Scientist: The target is a GNAT family N-acetyltransferase from Pseudomonadota: MAAAAEQLTFARCDMGEVWHLLKAARTERVKTNPAETLDQLMARGEAFKVVLDGEIVGAYLLEVHGPEVWILLAGGKAPVDLAHYGLAMIESQAQEFDSIGFQTRRPGLIKKAKRAGFEVAAVVMRKRLR

The starting antibody Fv, numbered sequentially along each chain, is: VH: EVQLVESGGGLVQPGGSLRLSCAASGFTHRIARMHWVRQAPGKGLEWVAGINMRKGDTYYADSVKGRFTISADTSKNTAYLQMNSLRAEDTAVYYCARPLGLFEKAIKYWGQGTLVTVSS VL: DIQMTQSPSSLSASVGDRVTITCRASQFSPLSILAWYQQKPGKAPKLLIYGADFLASGVPSRFSGSGSGTDFTLTISSLQPEDFATYYCQQYYNGRYTFGQGTKVEIK

A model of the two together, with the target as the first chain:
Amino acid sequence: MAAAAEQLTFARCDMGEVWHLLKAARTERVKTNPAETLDQLMARGEAFKVVLDGEIVGAYLLEVHGPEVWILLAGGKAPVDLAHYGLAMIESQAQEFDSIGFQTRRPGLIKKAKRAGFEVAAVVMRKRLR
Amino acid sequence: EVQLVESGGGLVQPGGSLRLSCAASGFTHRIARMHWVRQAPGKGLEWVAGINMRKGDTYYADSVKGRFTISADTSKNTAYLQMNSLRAEDTAVYYCARPLGLFEKAIKYWGQGTLVTVSS
Amino acid sequence: DIQMTQSPSSLSASVGDRVTITCRASQFSPLSILAWYQQKPGKAPKLLIYGADFLASGVPSRFSGSGSGTDFTLTISSLQPEDFATYYCQQYYNGRYTFGQGTKVEIK
Repeated sequence: MAAAAEQLTFARCDMGEVWHLLKAARTERVKTNPAETLDQLMARGEAFKVVLDGEIVGAYLLEVHGPEVWILLAGGKAPVDLAHYGLAMIESQAQEFDSIGFQTRRPGLIKKAKRAGFEVAAVVMRKRLR
Repeated sequence: EVQLVESGGGLVQPGGSLRLSCAASGFTHRIARMHWVRQAPGKGLEWVAGINMRKGDTYYADSVKGRFTISADTSKNTAYLQMNSLRAEDTAVYYCARPLGLFEKAIKYWGQGTLVTVSS
Repeated sequence: DIQMTQSPSSLSASVGDRVTITCRASQFSPLSILAWYQQKPGKAPKLLIYGADFLASGVPSRFSGSGSGTDFTLTISSLQPEDFATYYCQQYYNGRYTFGQGTKVEIK
């Protein structure tokens, strides 16, 4: 675990390098924000790659939202806890701001985020009309 | 056009004081973080101080802590370095420096530097 | 504090040679960011590489970076006359920057 974490690097990148990871990550966001297109999200944010042993294993988009940094999309899969290390890195990147925030429906990520000091700020309610 | 311009360098005696300024222009965003990096004659680069202009947090190298004070005027996009109790080893070219972006901390923007000479 | 040690301190090489410069951090930090800079005499440093291996805009493709953890390299695949300079690695962690001591590359 510690040795695998020692091999993680984080860098700003071009959207094309991480397109497939961001496209996969949008699947969860579409469930809560159905009007947003991937093109609209990518136009709003700066892209970052997460590299393990020379391979891109994760990606995320960051947007400035007033005094807050918003994590628009994040995705990836690796034999290390990307959520844990990713949130810690984003906190370091966003030191100049008052807070960081994101949306999720994933109970496991909510639990991890709470352990990392996040609070639930809002709940999105939706009613389908016929 | 992006530009960082340092000023205020000069000759000063040991124990003296000097105030450097760094004016920033041409940036599309308000400056969130500014740094000073120095280079003694024939030596390498040494980070000296940094300031988070949004929150006011300041950071100092151990070699200057307690003697130097970094500050900023966000309305003028200008950072300052107040240098007190100057020593001969503070003799260097002082560069104003700014990161590539708000989240990428690698330094992209550098001024041309201002020389500070501390000599009796 | 993290110290950055570069090797070699200086080298001489011919135009067309492959040049490799190494940088070692004194301790591991998973949240640190590594960059490489080129500095010519009388000039401010120029960013070459950030995120250990990402080439900065406008930098020739003969420059590349690699490495992770505590060990990093800068490679110039085919040295050109304009590559005569001093090269610095730099790590950022928790509001602070640390530079390596520099590697002077002389041509001829």

Colleague: All structures and binding outcomes here come from prediction, not measurement.

Scientist: Do VH R33H and F103Y make this a better binder?

Colleague: No, it is predicted to be far worse. VH Arg33 forms a salt bridge with target Glu96, while VH Phe103 nestles among target Phe48, Leu62, Val64 and Val69. Histidine may lose the bridge, and tyrosine's hydroxyl may suit that greasy patch poorly, but the variant has no reliable pose to check.

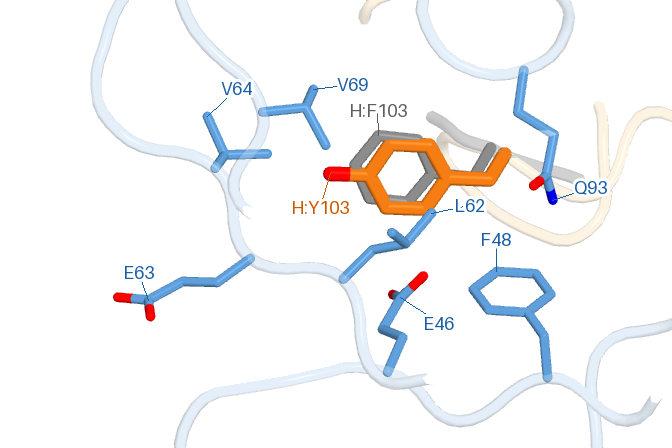
VH F103Y near target Phe48, Leu62, Val64 and Val69, with the old side chain gray, the new one orange and target residues blue. Each close-up shows one of several predicted models, with close polar atoms joined by dashes; a bond that most other predictions lack is treated as absent in the text.

Scientist: Do VH R54K and VL F28W strengthen the hold on the target?

Colleague: No, predicted binding weakens, and the pose becomes uncertain. VH Arg54 hydrogen-bonds to target Glu96's backbone, and VL Phe28 rests against target Ala5 and Glu6. Lysine offers fewer bonding geometries and tryptophan needs more room, so either could be responsible.

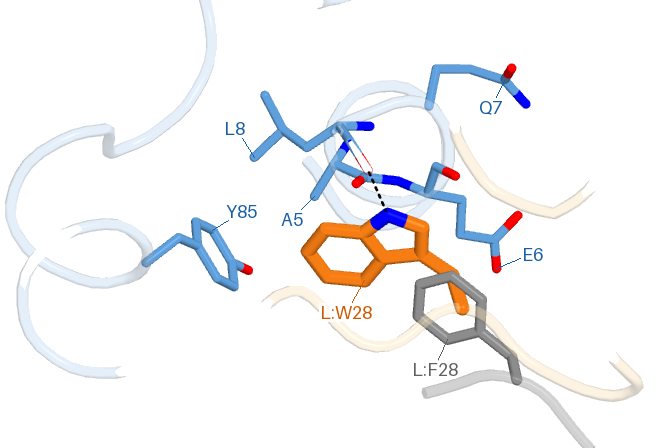
VL F28W near target Ala5 and Glu6.

Scientist: Do VH L102I and VL G95N compromise binding?

Colleague: No, they bring a predicted improvement, and both are kept. In CDR-H3, Ile102 preserves leucine's contact with target Phe97 and also reaches Val64. In CDR-L3, Asn95 hydrogen-bonds to target Gln95, which glycine only grazed. Both plausibly help.

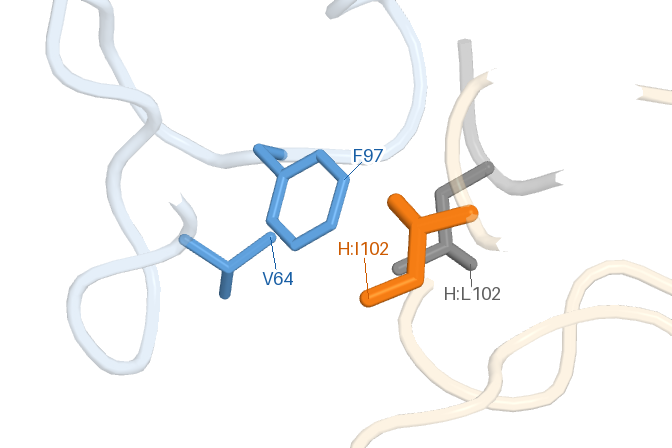
VH L102I beside target Val64 and Phe97.

Scientist: I only have budget for improvements. Does VH K55V with VL S32F qualify?

Colleague: It doesn't; predicted binding falls sharply, with no dependable pose. VH Lys55 hydrogen-bonds to the backbone of target Gln95 and Phe97, which valine's side chain cannot do. VL Ser32 pairs backbone to backbone with target Phe10, where a large ring might crowd the approach.

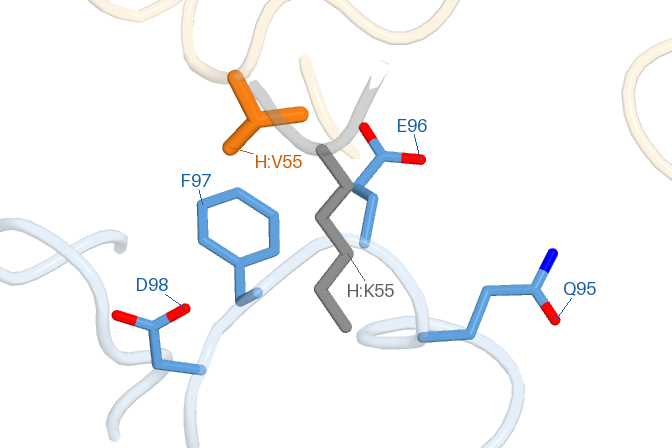
VH K55V beside the target loop from Gln95 to Asp98.

Scientist: Do VL P30N and N94D make a better binder?

Colleague: Yes, the prediction improves, and both carry forward. VL Pro30 had a backbone hydrogen bond with target Phe10 and lay against Met89, whereas Asn30 merely brushes these and nearby residues. VL position 94 has no stable contact before or after. The contacts don't explain this gain.

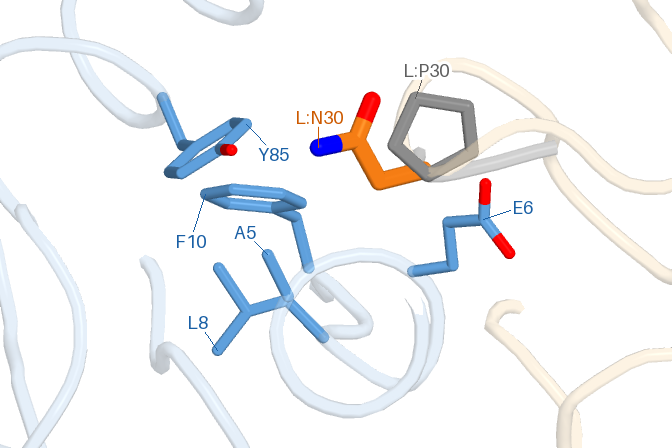
VL P30N near target Glu6, Leu8 and Phe10, with the old binder laid onto the new pose.

Scientist: Do VH K105H and VL L31Y tighten the grip?

Colleague: No, modelled binding is much weaker, and the variant cannot be placed confidently. VH Lys105 bridges to target Glu96 and bonds to Gln93's backbone, jobs that a shorter, mostly neutral histidine probably does poorly. VL Leu31 sits against target Ala88 and Met89, which tyrosine may fit differently.

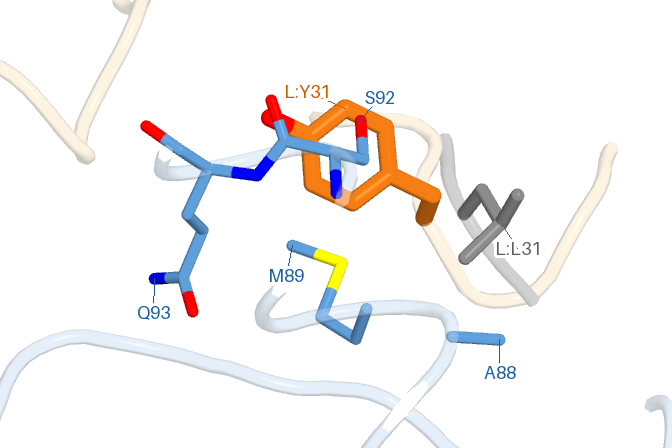
VL L31Y near target Ala88 and Met89, with the variant laid onto the earlier design's pose.

Scientist: Do VH R30S and A32T, with VL D53S and Y93R, compromise binding relative to the best design so far?

Colleague: No, they improve predicted binding, and all four stay. In CDR-H1, Thr32 touches target Phe97 as well as alanine's partner, Glu96, and VH Arg54 gains a bond to target Gly66's backbone. VH Ser30 gives up only glancing contacts, and VL Arg93 makes no steady ones. VL Ser53 loses a salt bridge with target Lys49, so that bridge appears dispensable. No single change can claim the gain.

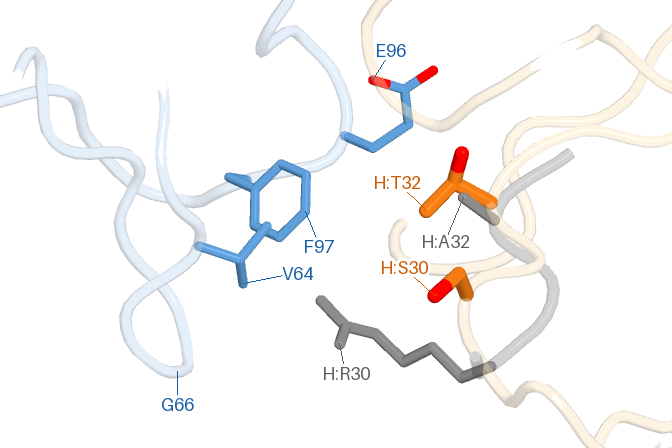
VH A32T and R30S near target Val64, Gly66, Glu96 and Phe97.

Scientist: Does VH K108A earn a place in my budget?

Colleague: It doesn't; predicted binding is flat, so the lysine stays. Neither residue engages the target from this CDR-H3 position, and VH Phe103 losing contact with target Glu46 seems to matter little.

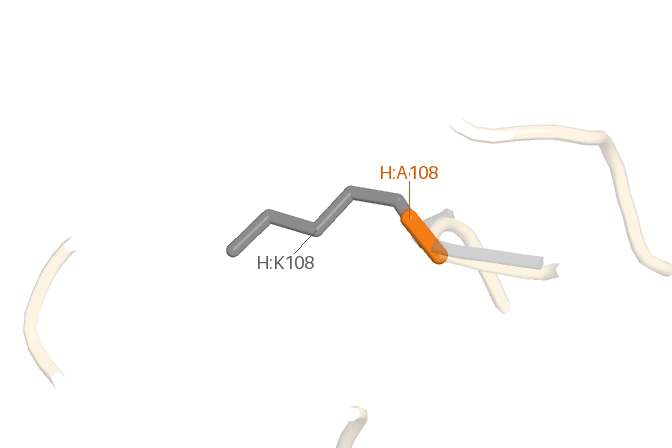
VH K108A, with no target residue close enough to draw.

Scientist: Do VH E104D and VL N30D improve the binder?

Colleague: No, it is predicted to be much worse, without a trustworthy pose. VH Glu104 lies against target Arg12 and hydrogen-bonds to its backbone, and aspartate may be too short for that. VL Asn30 touches target Glu6, which could repel an aspartate.

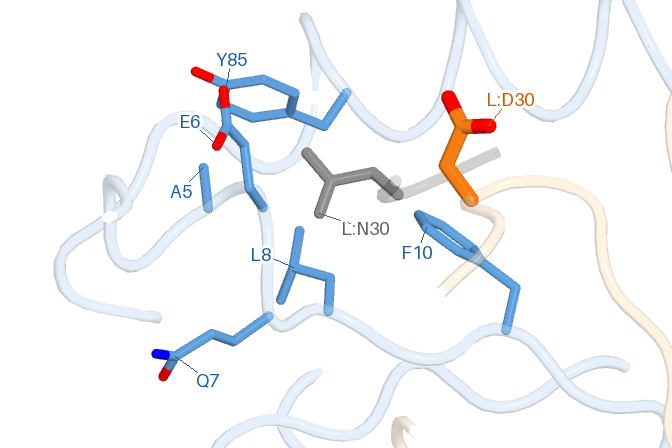
VL N30D near target Glu6, Leu8 and Phe10.

Scientist: Does VH A106T strengthen binding?

Colleague: Yes, predicted binding strengthens, and the change is kept. Neither alanine nor threonine holds the target directly, but VH Ile102 regains contact with target Val64, and VH Lys55 with target Phe97. Threonine may help indirectly by settling CDR-H3.

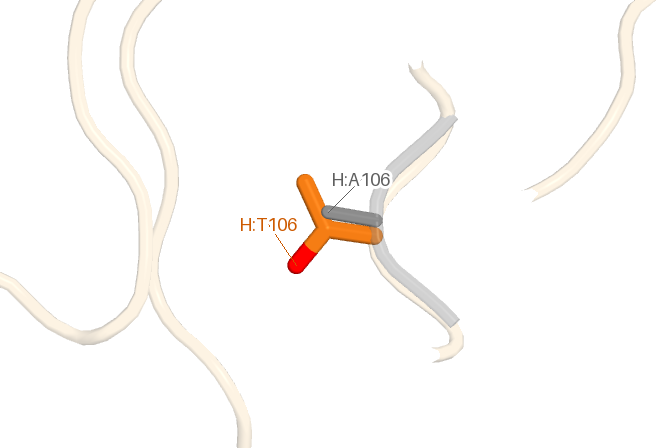
VH A106T, with no target residue within drawing range.

Scientist: Do VH E104R and VL Y50F compromise binding?

Colleague: Yes, severely in the prediction, which finds no convincing pose. VH Glu104 and the VL framework residue Tyr50 both hydrogen-bond to target Arg12's backbone. The new arginine would bring like charges together, and phenylalanine lacks tyrosine's hydroxyl, so both links are probably at risk.

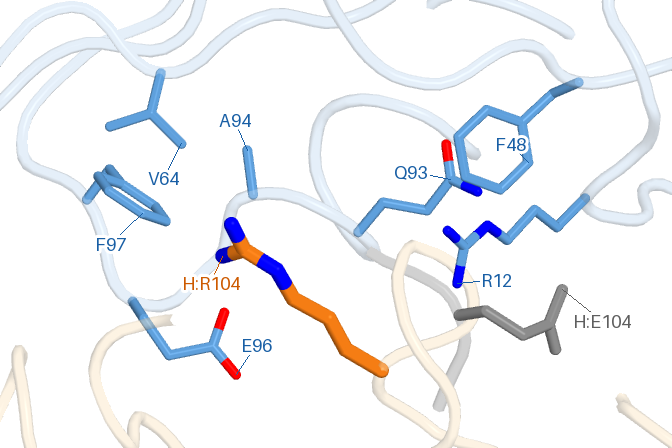
VH E104R near target Arg12 and Phe48, with the variant laid onto the earlier design's pose.

Scientist: Are VH R54Y and K105N, with VL N30F and L31W, worth my budget?

Colleague: They aren't; computed binding drops steeply. The VL rings do find partners, Phe30 at target Phe10 and Met89, and Trp31 along the Met89 helix. But VH Asn105 loses the salt bridge to target Glu96, VH Tyr54 loses its hold on that residue, and VH Lys55 trades its backbone bonds for a salt bridge with target Asp98. The losses around this loop may outweigh the added contacts.

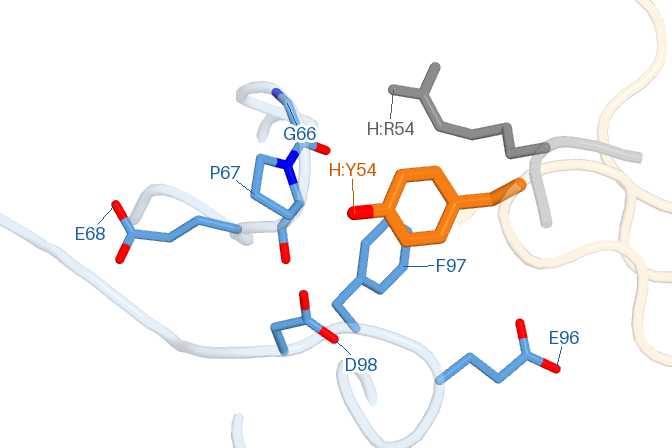
VH R54Y near target Gly66, Pro67, Glu96 and Phe97, with the old binder laid onto the new pose.

Scientist: Do VL L31S and I33F make a better binder?

Colleague: Yes, by prediction, and both are adopted. In CDR-L1, Ser31 gives up leucine's contacts with target Ala88 and Met89 and just skims Thr9. Phe33 takes over at Met89, which isoleucine did not engage, and aromatic rings generally suit methionine. VH Ile102 and Phe103 also gain backbone hydrogen bonds to target Glu46, suggesting better seating overall.

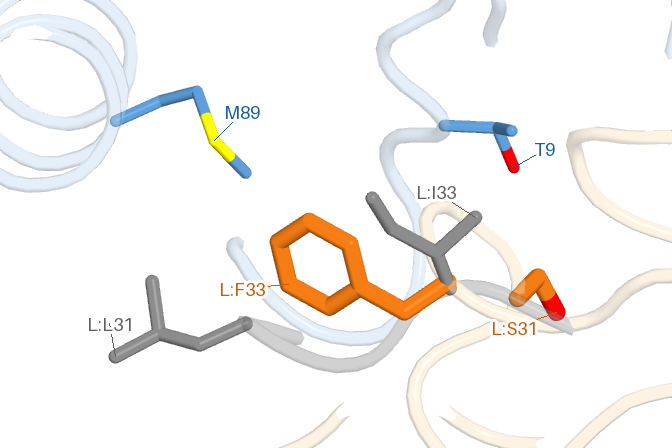
VL L31S and I33F near target Thr9 and Met89, with the old binder laid onto the new pose.

Scientist: Does VH N52G strengthen the hold?

Colleague: No, predicted binding stays roughly where it was, so asparagine remains. Its CDR-H2 contact with target Glu96 fades with glycine, and VH Leu100 loses a backbone bond to target Arg12, apparently at little cost.

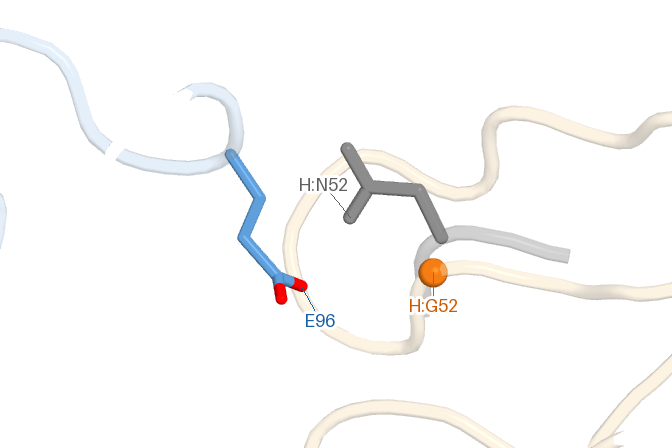
VH N52G beside target Glu96.

Scientist: Does pairing VH H29I with N52G compromise binding?

Colleague: No, the prediction about matches the best design so far, and neither is kept. VH position 29 makes no lasting contact with either side chain, and VH Gly52 again only grazes target Glu96.

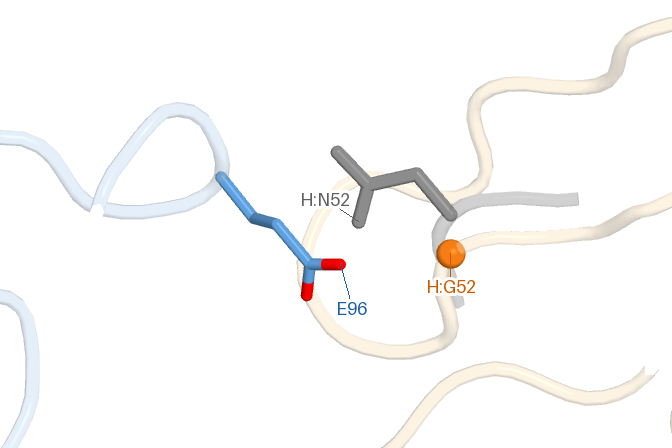
VH N52G near target Glu96, in the variant that also carries VH H29I.

Scientist: Which design comes out best overall?

Colleague: The one completed by VL L31S and I33F. It has a confidently modelled interface and is predicted to bind far better than the start: VH: EVQLVESGGGLVQPGGSLRLSCAASGFTHSITRMHWVRQAPGKGLEWVAGINMRKGDTYYADSVKGRFTISADTSKNTAYLQMNSLRAEDTAVYYCARPLGIFEKTIKYWGQGTLVTVSS VL: DIQMTQSPSSLSASVGDRVTITCRASQFSNSSFLAWYQQKPGKAPKLLIYGASFLASGVPSRFSGSGSGTDFTLTISSLQPEDFATYYCQQYRDNRYTFGQGTKVEIK

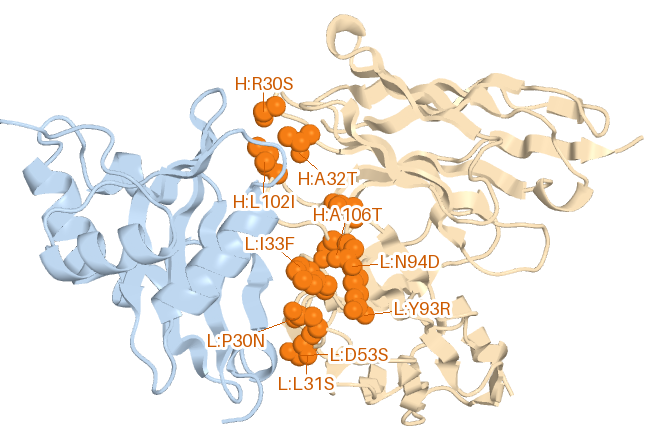
The final complex, with the target pale blue, the binder pale orange and side chains that differ from the start as orange spheres.

Scientist: So what does this target want from a binder?

Colleague: The predictions favor hydrophobic side chains at VH Ile102 and Phe103, covering target Phe97 and the strand patch of Phe48, Leu62, Val64 and Val69. Around target Glu96 they favor long, positive side chains: VH Arg33 and Lys105 for salt bridges, and VH Arg54 and Lys55 for bonds to nearby loop backbone. VH Glu104 and VL Tyr50 supply hydrogen bonds to target Arg12's backbone, while a small VL Ser32 fits against target Phe10. Aromatic VL Phe33 covers target Met89, polar VL Asn95 bonds to target Gln95, and threonine at VH 106 seems to help from behind.

They disfavor stripping positive charge from around target Glu96, disturbing the bonds to Arg12, or enlarging CDR-L1 residues at positions 28 and 30 to 32. Those setbacks all involve combined changes, so they warn against the combinations more firmly than against any one residue.